Biochemist: The target is a Nif11 domain-containing protein from Desulfovibrionaceae.

Target sequence: MSIDDALAYMKRMREDPAFRTQVQALHDGDDQDAAWAFVKEQGYEFNFSEFLQAQQEDMESLTLATPQ

Starting minibinder: SEVERQLQRQIALQKGNVKVAEDKVAKASGKNLAAAERLLRLFEDIHQALKDLAAKVKREGMSDRSIQRDVIFILVGHQ

The predicted pose of the binder on its target:
Amino acid sequence: MSIDDALAYMKRMREDPAFRTQVQALHDGDDQDAAWAFVKEQGYEFNFSEFLQAQQEDMESLTLATPQ
Amino acid sequence: SEVERQLQRQIALQKGNVKVAEDKVAKASGKNLAAAERLLRLFEDIHQALKDLAAKVKREGMSDRSIQRDVIFILVGHQ
């Protein structure tokens, strides 16, 4: 479990359309836990707090990278 | 609940992000304007989706686990 795993998950969701499509399909299915089981199987273990911290870091980087 | 408070905190954070992106759009010139507007669109979309989730929670009630799952998919899905 780590913030690094959450960051890696977010990067893969951005960069791997097949992975993203599969995660979304599992999330949209009847078993609400299926997407998380798959994500964990792929090697990404994080909790909600770790995800929120990773997300904040991603948003901050994007804001800094956006010129004005 | 604590998770509902976390959702409200995320809504407030994204409202702040929208304001930062609005300031970038106001100051942007030339080629930079399109990038600033894309950032603003991203943050506006996330902010609205989280507000829609909060309305769903009030209307239907949701477990903490379901709220957490939906927050994660909202935050990832718009990027």

Structural biologist: All structures and binding effects here are computed rather than measured, and may be mistaken.

Biochemist: The first trial changes arginine 65 to glycine in the binder's third helix, where it forms a salt bridge with target Asp33. Better or worse?

Structural biologist: Neither; predicted binding is about the same, so the starting design stays. The bridge goes, along with a hydrogen bond from binder Arg69, suggesting both are dispensable here.

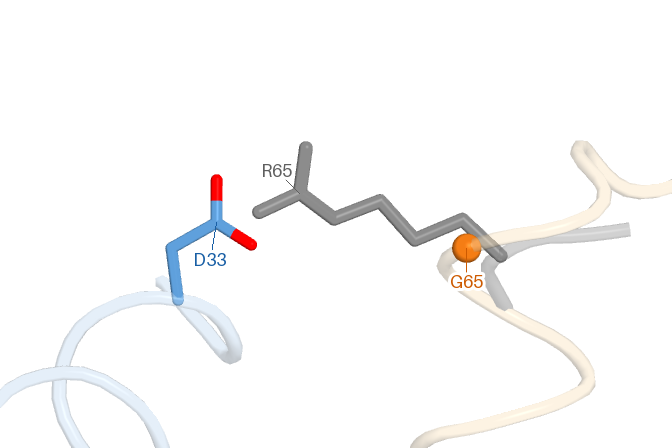
Arginine 65 to glycine near target Asp33, with the old side chain gray, the new orange and target residues blue. Each close-up shows one of several predicted models, with close polar atoms joined by dashes; the text counts only contacts that most of the models share.

Biochemist: Binder Leu39, in helix two, rests against target Leu62, Thr63 and Thr66. Is weaker binding predicted for leucine 39 to phenylalanine?

Structural biologist: Yes, it is predicted to be much weaker. The ring keeps Leu62 and Thr63 but loses Thr66. Probably a flat aromatic fits this patch less well than branched leucine.

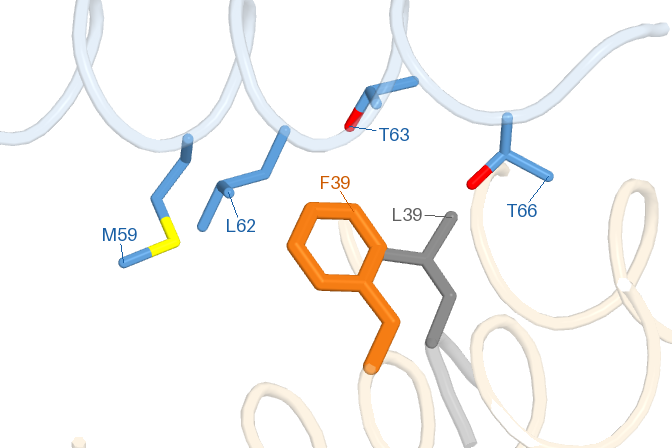
Leucine 39 to phenylalanine beside target Leu62, Thr63 and Thr66.

Biochemist: Now combine leucine 39 to phenylalanine with arginine 69 to glutamine and isoleucine 72 to proline. In helix three, Arg69 contacts target His27, Gln32, Asp33 and Trp36, while Ile72 touches Trp36, Phe48 and Phe51. A downgrade?

Structural biologist: Yes, a large predicted downgrade. Gln69 trades the Asp33 salt bridge for a hydrogen bond, and Pro72 loses Phe48 and may distort the helix. But Phe39 was costly alone, so I can't apportion blame.

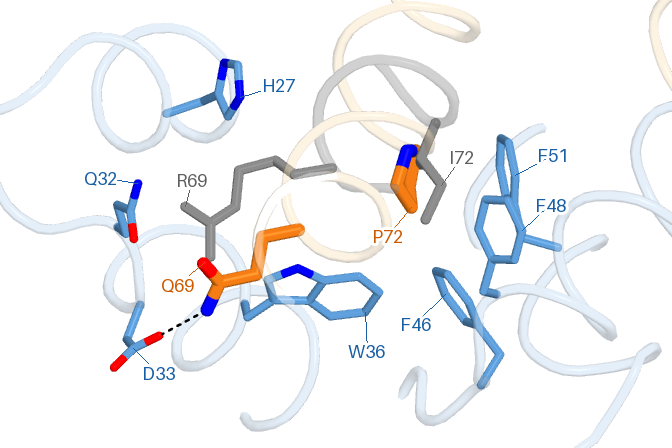
Arginine 69 to glutamine and isoleucine 72 to proline near target Asp33, Trp36 and Phe51.

Biochemist: Take leucine 39 to asparagine, glutamine 68 to glutamate and phenylalanine 73 to tyrosine. In helix three, binder Gln68 touches target Phe48, and Phe73 touches Val23, His27 and Trp36. Does recognition improve?

Structural biologist: No, it worsens in the prediction, and the binder shifts position. Glu68 keeps Phe48, Tyr73 lies against Gln24 and His27, and Asn39 makes no stable contact. Losing leucine's hydrophobic surface is one plausible cause.

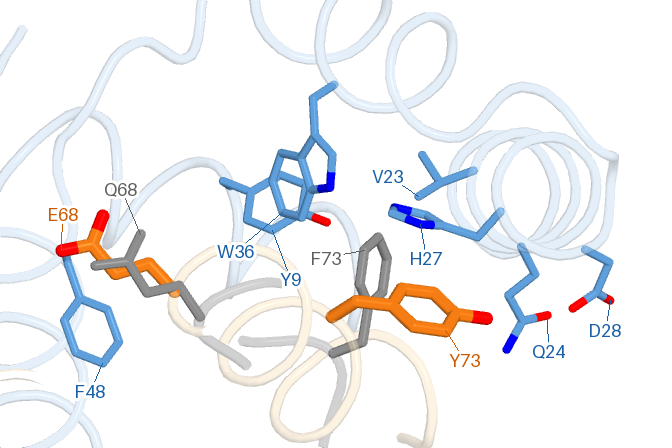
Phenylalanine 73 to tyrosine and glutamine 68 to glutamate near target Gln24, His27 and Phe48.

Biochemist: What would you expect from isoleucine 72 to arginine, amid the target's Trp36, Phe48 and Phe51?

Structural biologist: Far weaker binding is predicted. No reliable bound arrangement emerges, so I can't describe new contacts. Burying a charge in that aromatic cluster is likely expensive.

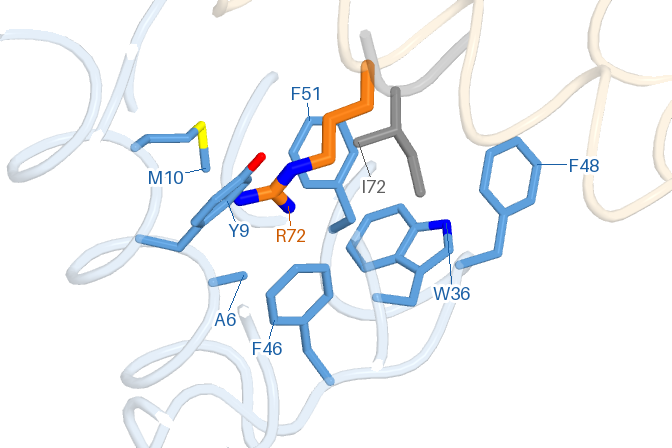
Isoleucine 72 to arginine, overlaid on the earlier pose, among target Trp36, Phe48 and Phe51.

Biochemist: Next come lysine 24 to leucine, isoleucine 72 to tyrosine and phenylalanine 73 to methionine. Binder Lys24, in helix one, hydrogen-bonds to the target backbone at Thr63 and Thr66. Better or worse?

Structural biologist: About the same computationally, so none is kept. Leu24 loses those bonds, and Met73 touches Gln24 and His27. Tyr72 retains the aromatic cluster, adds Phe46 and bonds to Phe48's backbone. A ring seems to fit there, though gains and losses may cancel.

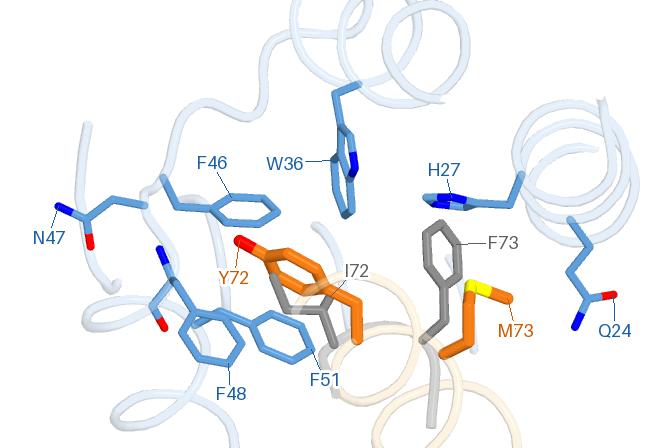
Isoleucine 72 to tyrosine and phenylalanine 73 to methionine near target His27, Phe46 and Phe48.

Biochemist: Binder Gln6, in helix one, leans on target Phe48. Is the glutamine 6 to leucine variant expected to bind less well?

Structural biologist: No, comparable binding is anticipated. Leucine touches the same ring, and its extra hydrophobicity apparently adds little. The starting design stays.

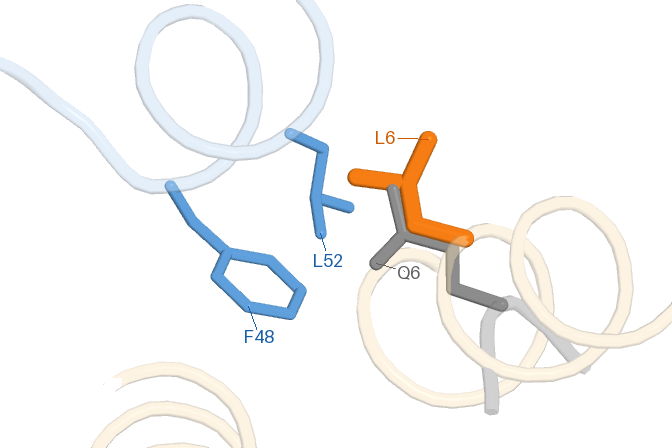
Glutamine 6 to leucine beside target Phe48 and Leu52.

Biochemist: Binder Gln14, also in helix one, has no consistent partner on the target. Is glutamine 14 to tyrosine a downgrade?

Structural biologist: No, a predicted upgrade, and it becomes the best design so far. Tyr14 hydrogen-bonds to target Gln55 and lies against Met59. A long ring with a polar tip probably suits this mixed surface.

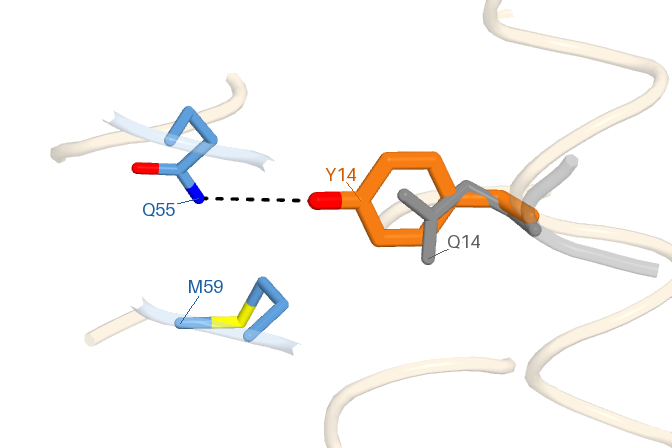
Glutamine 14 to tyrosine beside target Gln55 and Met59.

Biochemist: Now phenylalanine 73 to tyrosine, valine 76 to phenylalanine and glycine 77 to aspartate, late in helix three. Phe73 currently touches target Gln24 and His27, Val76 touches Met13 and Phe51, and both Val76 and Gly77 make backbone hydrogen bonds to Arg20. Is recognition improved?

Structural biologist: No, modelled recognition worsens. Tyr73 keeps only His27, Phe76 swaps Phe51 for Met10, and Asp77 merely grazes Arg20 and Gln24. Both Arg20 bonds disappear. Crowding is possible, but no substitution is isolated.

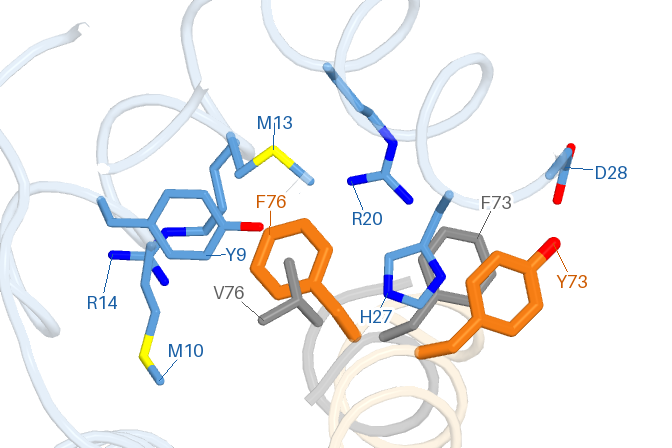
Valine 76 to phenylalanine and phenylalanine 73 to tyrosine near target Met10, Met13 and His27.

Biochemist: What should valine 76 to serine do, at that same spot by target Met13 and Phe51?

Structural biologist: It is predicted to strengthen binding, and joins Tyr14 in the best design so far. Ser76 gives up Met13 and Arg20, but keeps Phe51 and hydrogen-bonds to target Tyr9. I infer that a small side chain able to pair with that tyrosine is worth more than hydrophobic bulk.

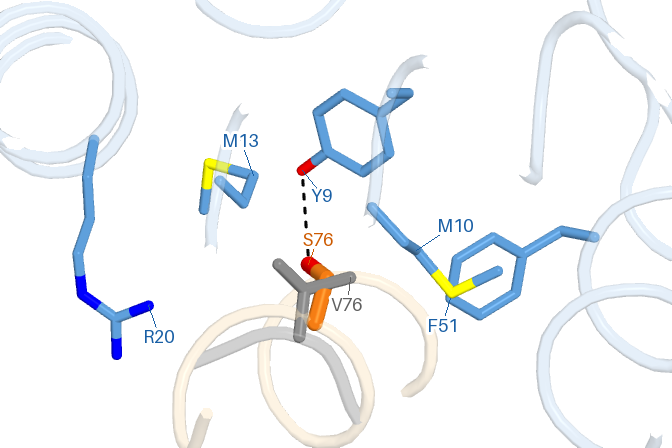
Valine 76 to serine near target Tyr9, Met13 and Phe51.

Biochemist: Consider leucine 39 to lysine, arginine 65 to lysine and arginine 69 to glutamate. Leu39 has its original contacts, Arg65 now only brushes target Asp33, and Arg69 bridges to Asp33 while touching Gln32 and Trp36. Better or worse?

Structural biologist: Far worse, by prediction. Lys65 forms a bridge to Asp33, but Glu69 puts a negative charge beside it, and Lys39 scarcely reaches Leu62. Repulsion and lost packing could both contribute.

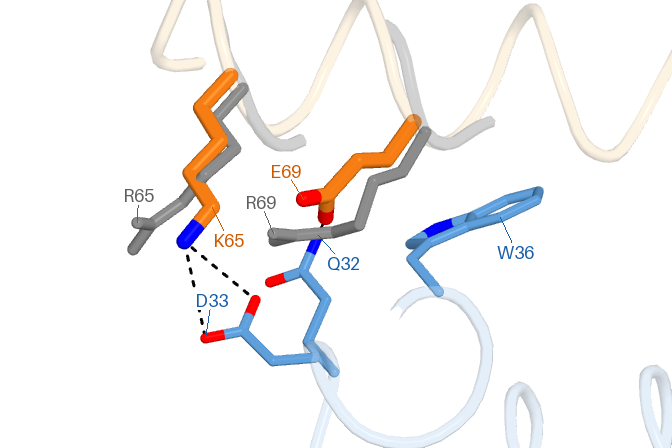
Arginine 69 to glutamate and arginine 65 to lysine near target Gln32, Asp33 and Trp36.

Biochemist: Is phenylalanine 73 to tyrosine alone, against target Gln24 and His27, expected to weaken binding?

Structural biologist: No, I expect similar binding, so Phe73 stays. Tyrosine keeps both contacts, which hints that the earlier losses involving it came from the accompanying substitutions.

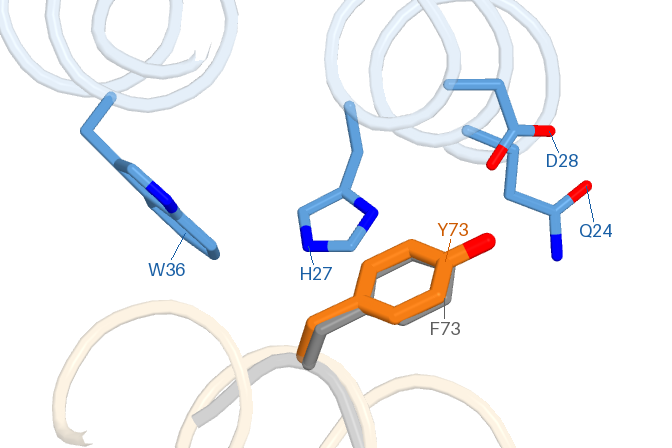
Phenylalanine 73 to tyrosine beside target Gln24 and His27.

Biochemist: Binder Asn32, in helix two, touches the target's Pro67 and Gln68 and bonds to the latter's backbone. Is asparagine 32 to histidine a downgrade?

Structural biologist: No, essentially a lateral move in the model, and it isn't kept. His32 retains only Pro67, so that bond to the target's tail seems to matter little.

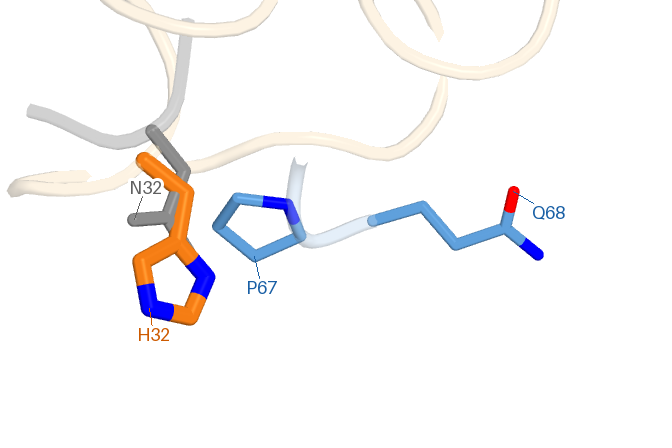
Asparagine 32 to histidine beside target Pro67 and Gln68.

Biochemist: Try phenylalanine 43 to isoleucine, phenylalanine 73 to arginine and glutamine 79 to aspartate. Phe43, in helix two, touches target Met59, and the binder's terminal Gln79 hydrogen-bonds to Arg14. Does recognition improve?

Structural biologist: No, predicted recognition falls sharply. Ile43 keeps Met59, Arg73 touches only His27, and Asp79 fails to engage Arg14 despite the opposite charge. Binder Arg69 also loses Asp33 and Trp36. The damage may be shared.

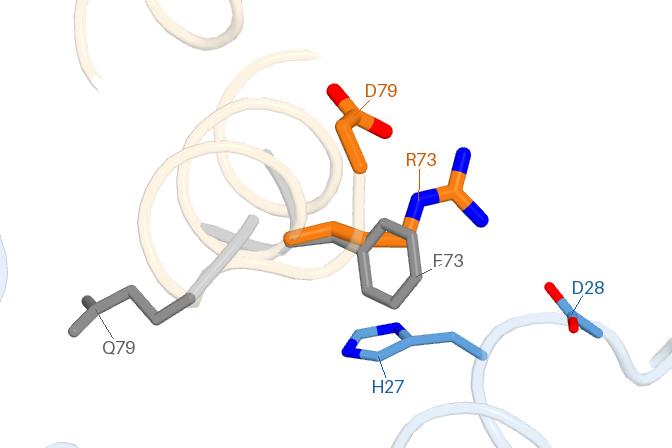
Glutamine 79 to aspartate and phenylalanine 73 to arginine, with the old binder overlaid on the new pose, and target His27 and Asp28.

Biochemist: What do you expect from asparagine 17 to arginine, aspartate 64 to proline and leucine 75 to methionine? Asn17 in helix one and Asp64 in helix three lack stable contacts; Leu75, further along, touches target Phe51 and Gln55.

Structural biologist: Stronger binding is predicted, and all three enter the best design so far. Arg17 reaches target Met59, which binder Tyr14 releases. Flexible Met75 adds Leu52 to leucine's contacts. Pro64 stays off the target but might steady the helix's start. None can take the credit alone.

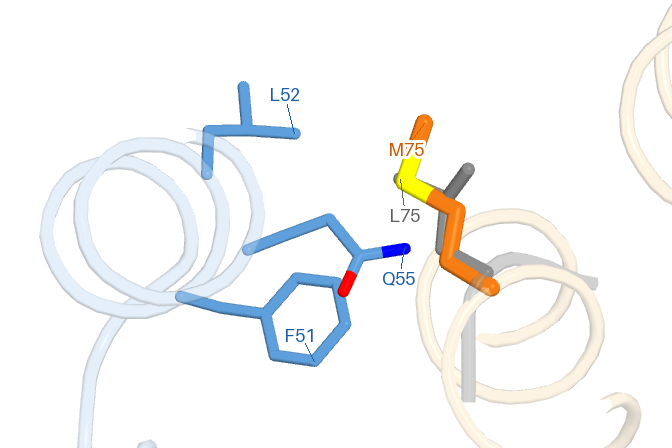
Leucine 75 to methionine beside target Phe51, Leu52 and Gln55.

Biochemist: Then asparagine 32 to glycine, glutamine 68 to glutamate and glutamine 79 to valine. These binder residues touch target Pro67, Phe48 and Arg14 respectively, and Gln79 now hydrogen-bonds to Gln55. Better or worse?

Structural biologist: Worse, the prediction says. Gly32 hardly reaches Pro67, Glu68 keeps Phe48, and Val79 keeps Arg14 without the Gln55 bond. That loss, the added charge or glycine loosening helix two could be responsible.

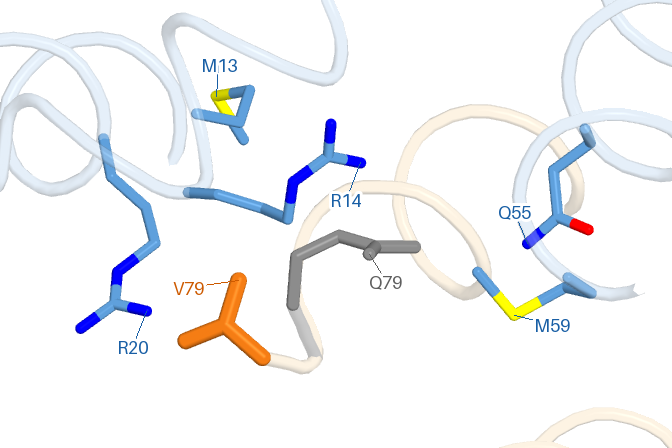
Glutamine 79 to valine near target Arg14 and Gln55.

Biochemist: Binder Leu39 now sits against target Leu62 and Thr66. Is weaker binding expected from leucine 39 to tyrosine?

Structural biologist: Yes, modelled binding is far weaker. Tyr39 retains just Leu62, and binder Lys24 loses its bond to Thr66. As with phenylalanine, a ring seems to disturb the fit against this end of the target.

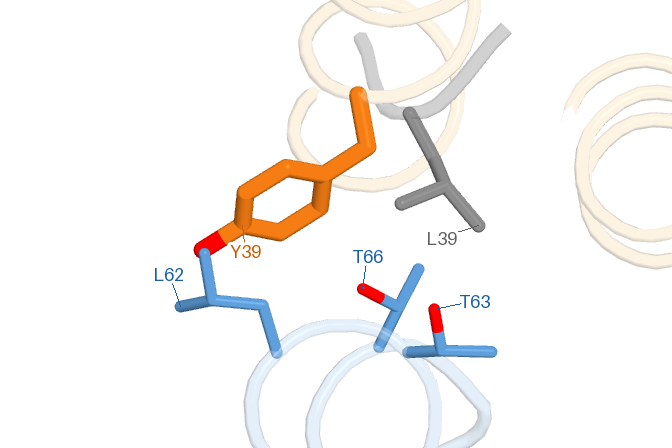
Leucine 39 to tyrosine beside target Leu62, Thr63 and Thr66.

Biochemist: Take aspartate 23 to phenylalanine, arginine 65 to asparagine and aspartate 70 to glutamine. Asp23, in helix one, has no regular partner; in helix three, Arg65 bridges to target Asp33 and Asp70 hydrogen-bonds to His27 and Gln32. A downgrade?

Structural biologist: Yes, a large one in the prediction. Phe23 only skims target Gln68, Asn65 loses the bridge, and Gln70 loses both bonds. Since Arg65 was dispensable earlier, I suspect position 70, though this trial can't establish that.

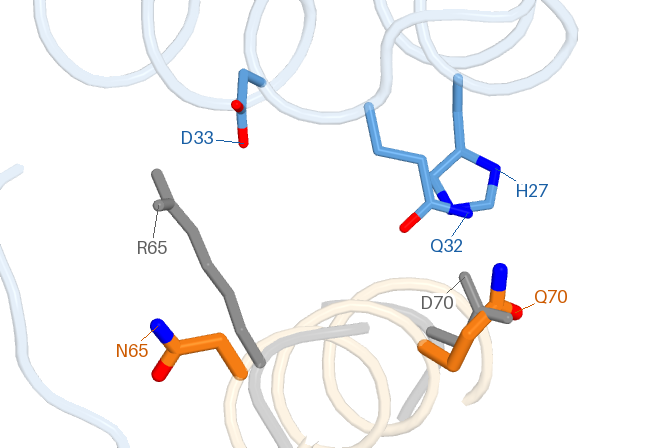
Aspartate 70 to glutamine and arginine 65 to asparagine near target His27, Gln32 and Asp33.

Biochemist: Which design comes out best overall?

Structural biologist: The one with Tyr14, Arg17, Pro64, Met75 and Ser76. Its interface is confidently modelled, and it is predicted to bind far better than the start.

Final design: SEVERQLQRQIALYKGRVKVAEDKVAKASGKNLAAAERLLRLFEDIHQALKDLAAKVKREGMSPRSIQRDVIFIMSGHQ

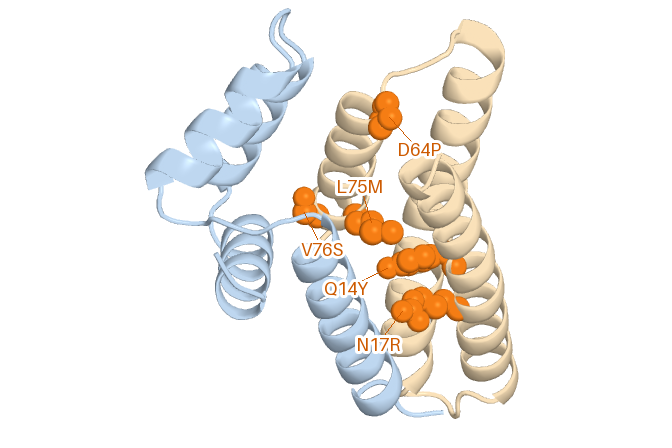
The final complex, with the target pale blue, the binder pale orange and substituted side chains as orange spheres.

Biochemist: So what does this target want from a binder?

Structural biologist: The predictions favor a third helix that sets an uncharged, hydrophobic residue at 72 among target Trp36, Phe46, Phe48 and Phe51, with phenylalanine or tyrosine at 73 and a small hydroxyl at 76 for target Tyr9. Elsewhere, they favor leucine at 39 against target Leu62 and Thr66, and tyrosine at 14 reaching Gln55. Binder Arg17, Met75, Arg69, Asp70 and Gln79 look worth keeping, though each was changed only in combination. Binder positions 6, 32 and 65 tolerate the single substitutions tried. The predictions argue against rings at 39 and arginine at 72 and, less certainly, against polar residues at 39, proline at 72, bulk at 76 and a negative charge facing target Asp33.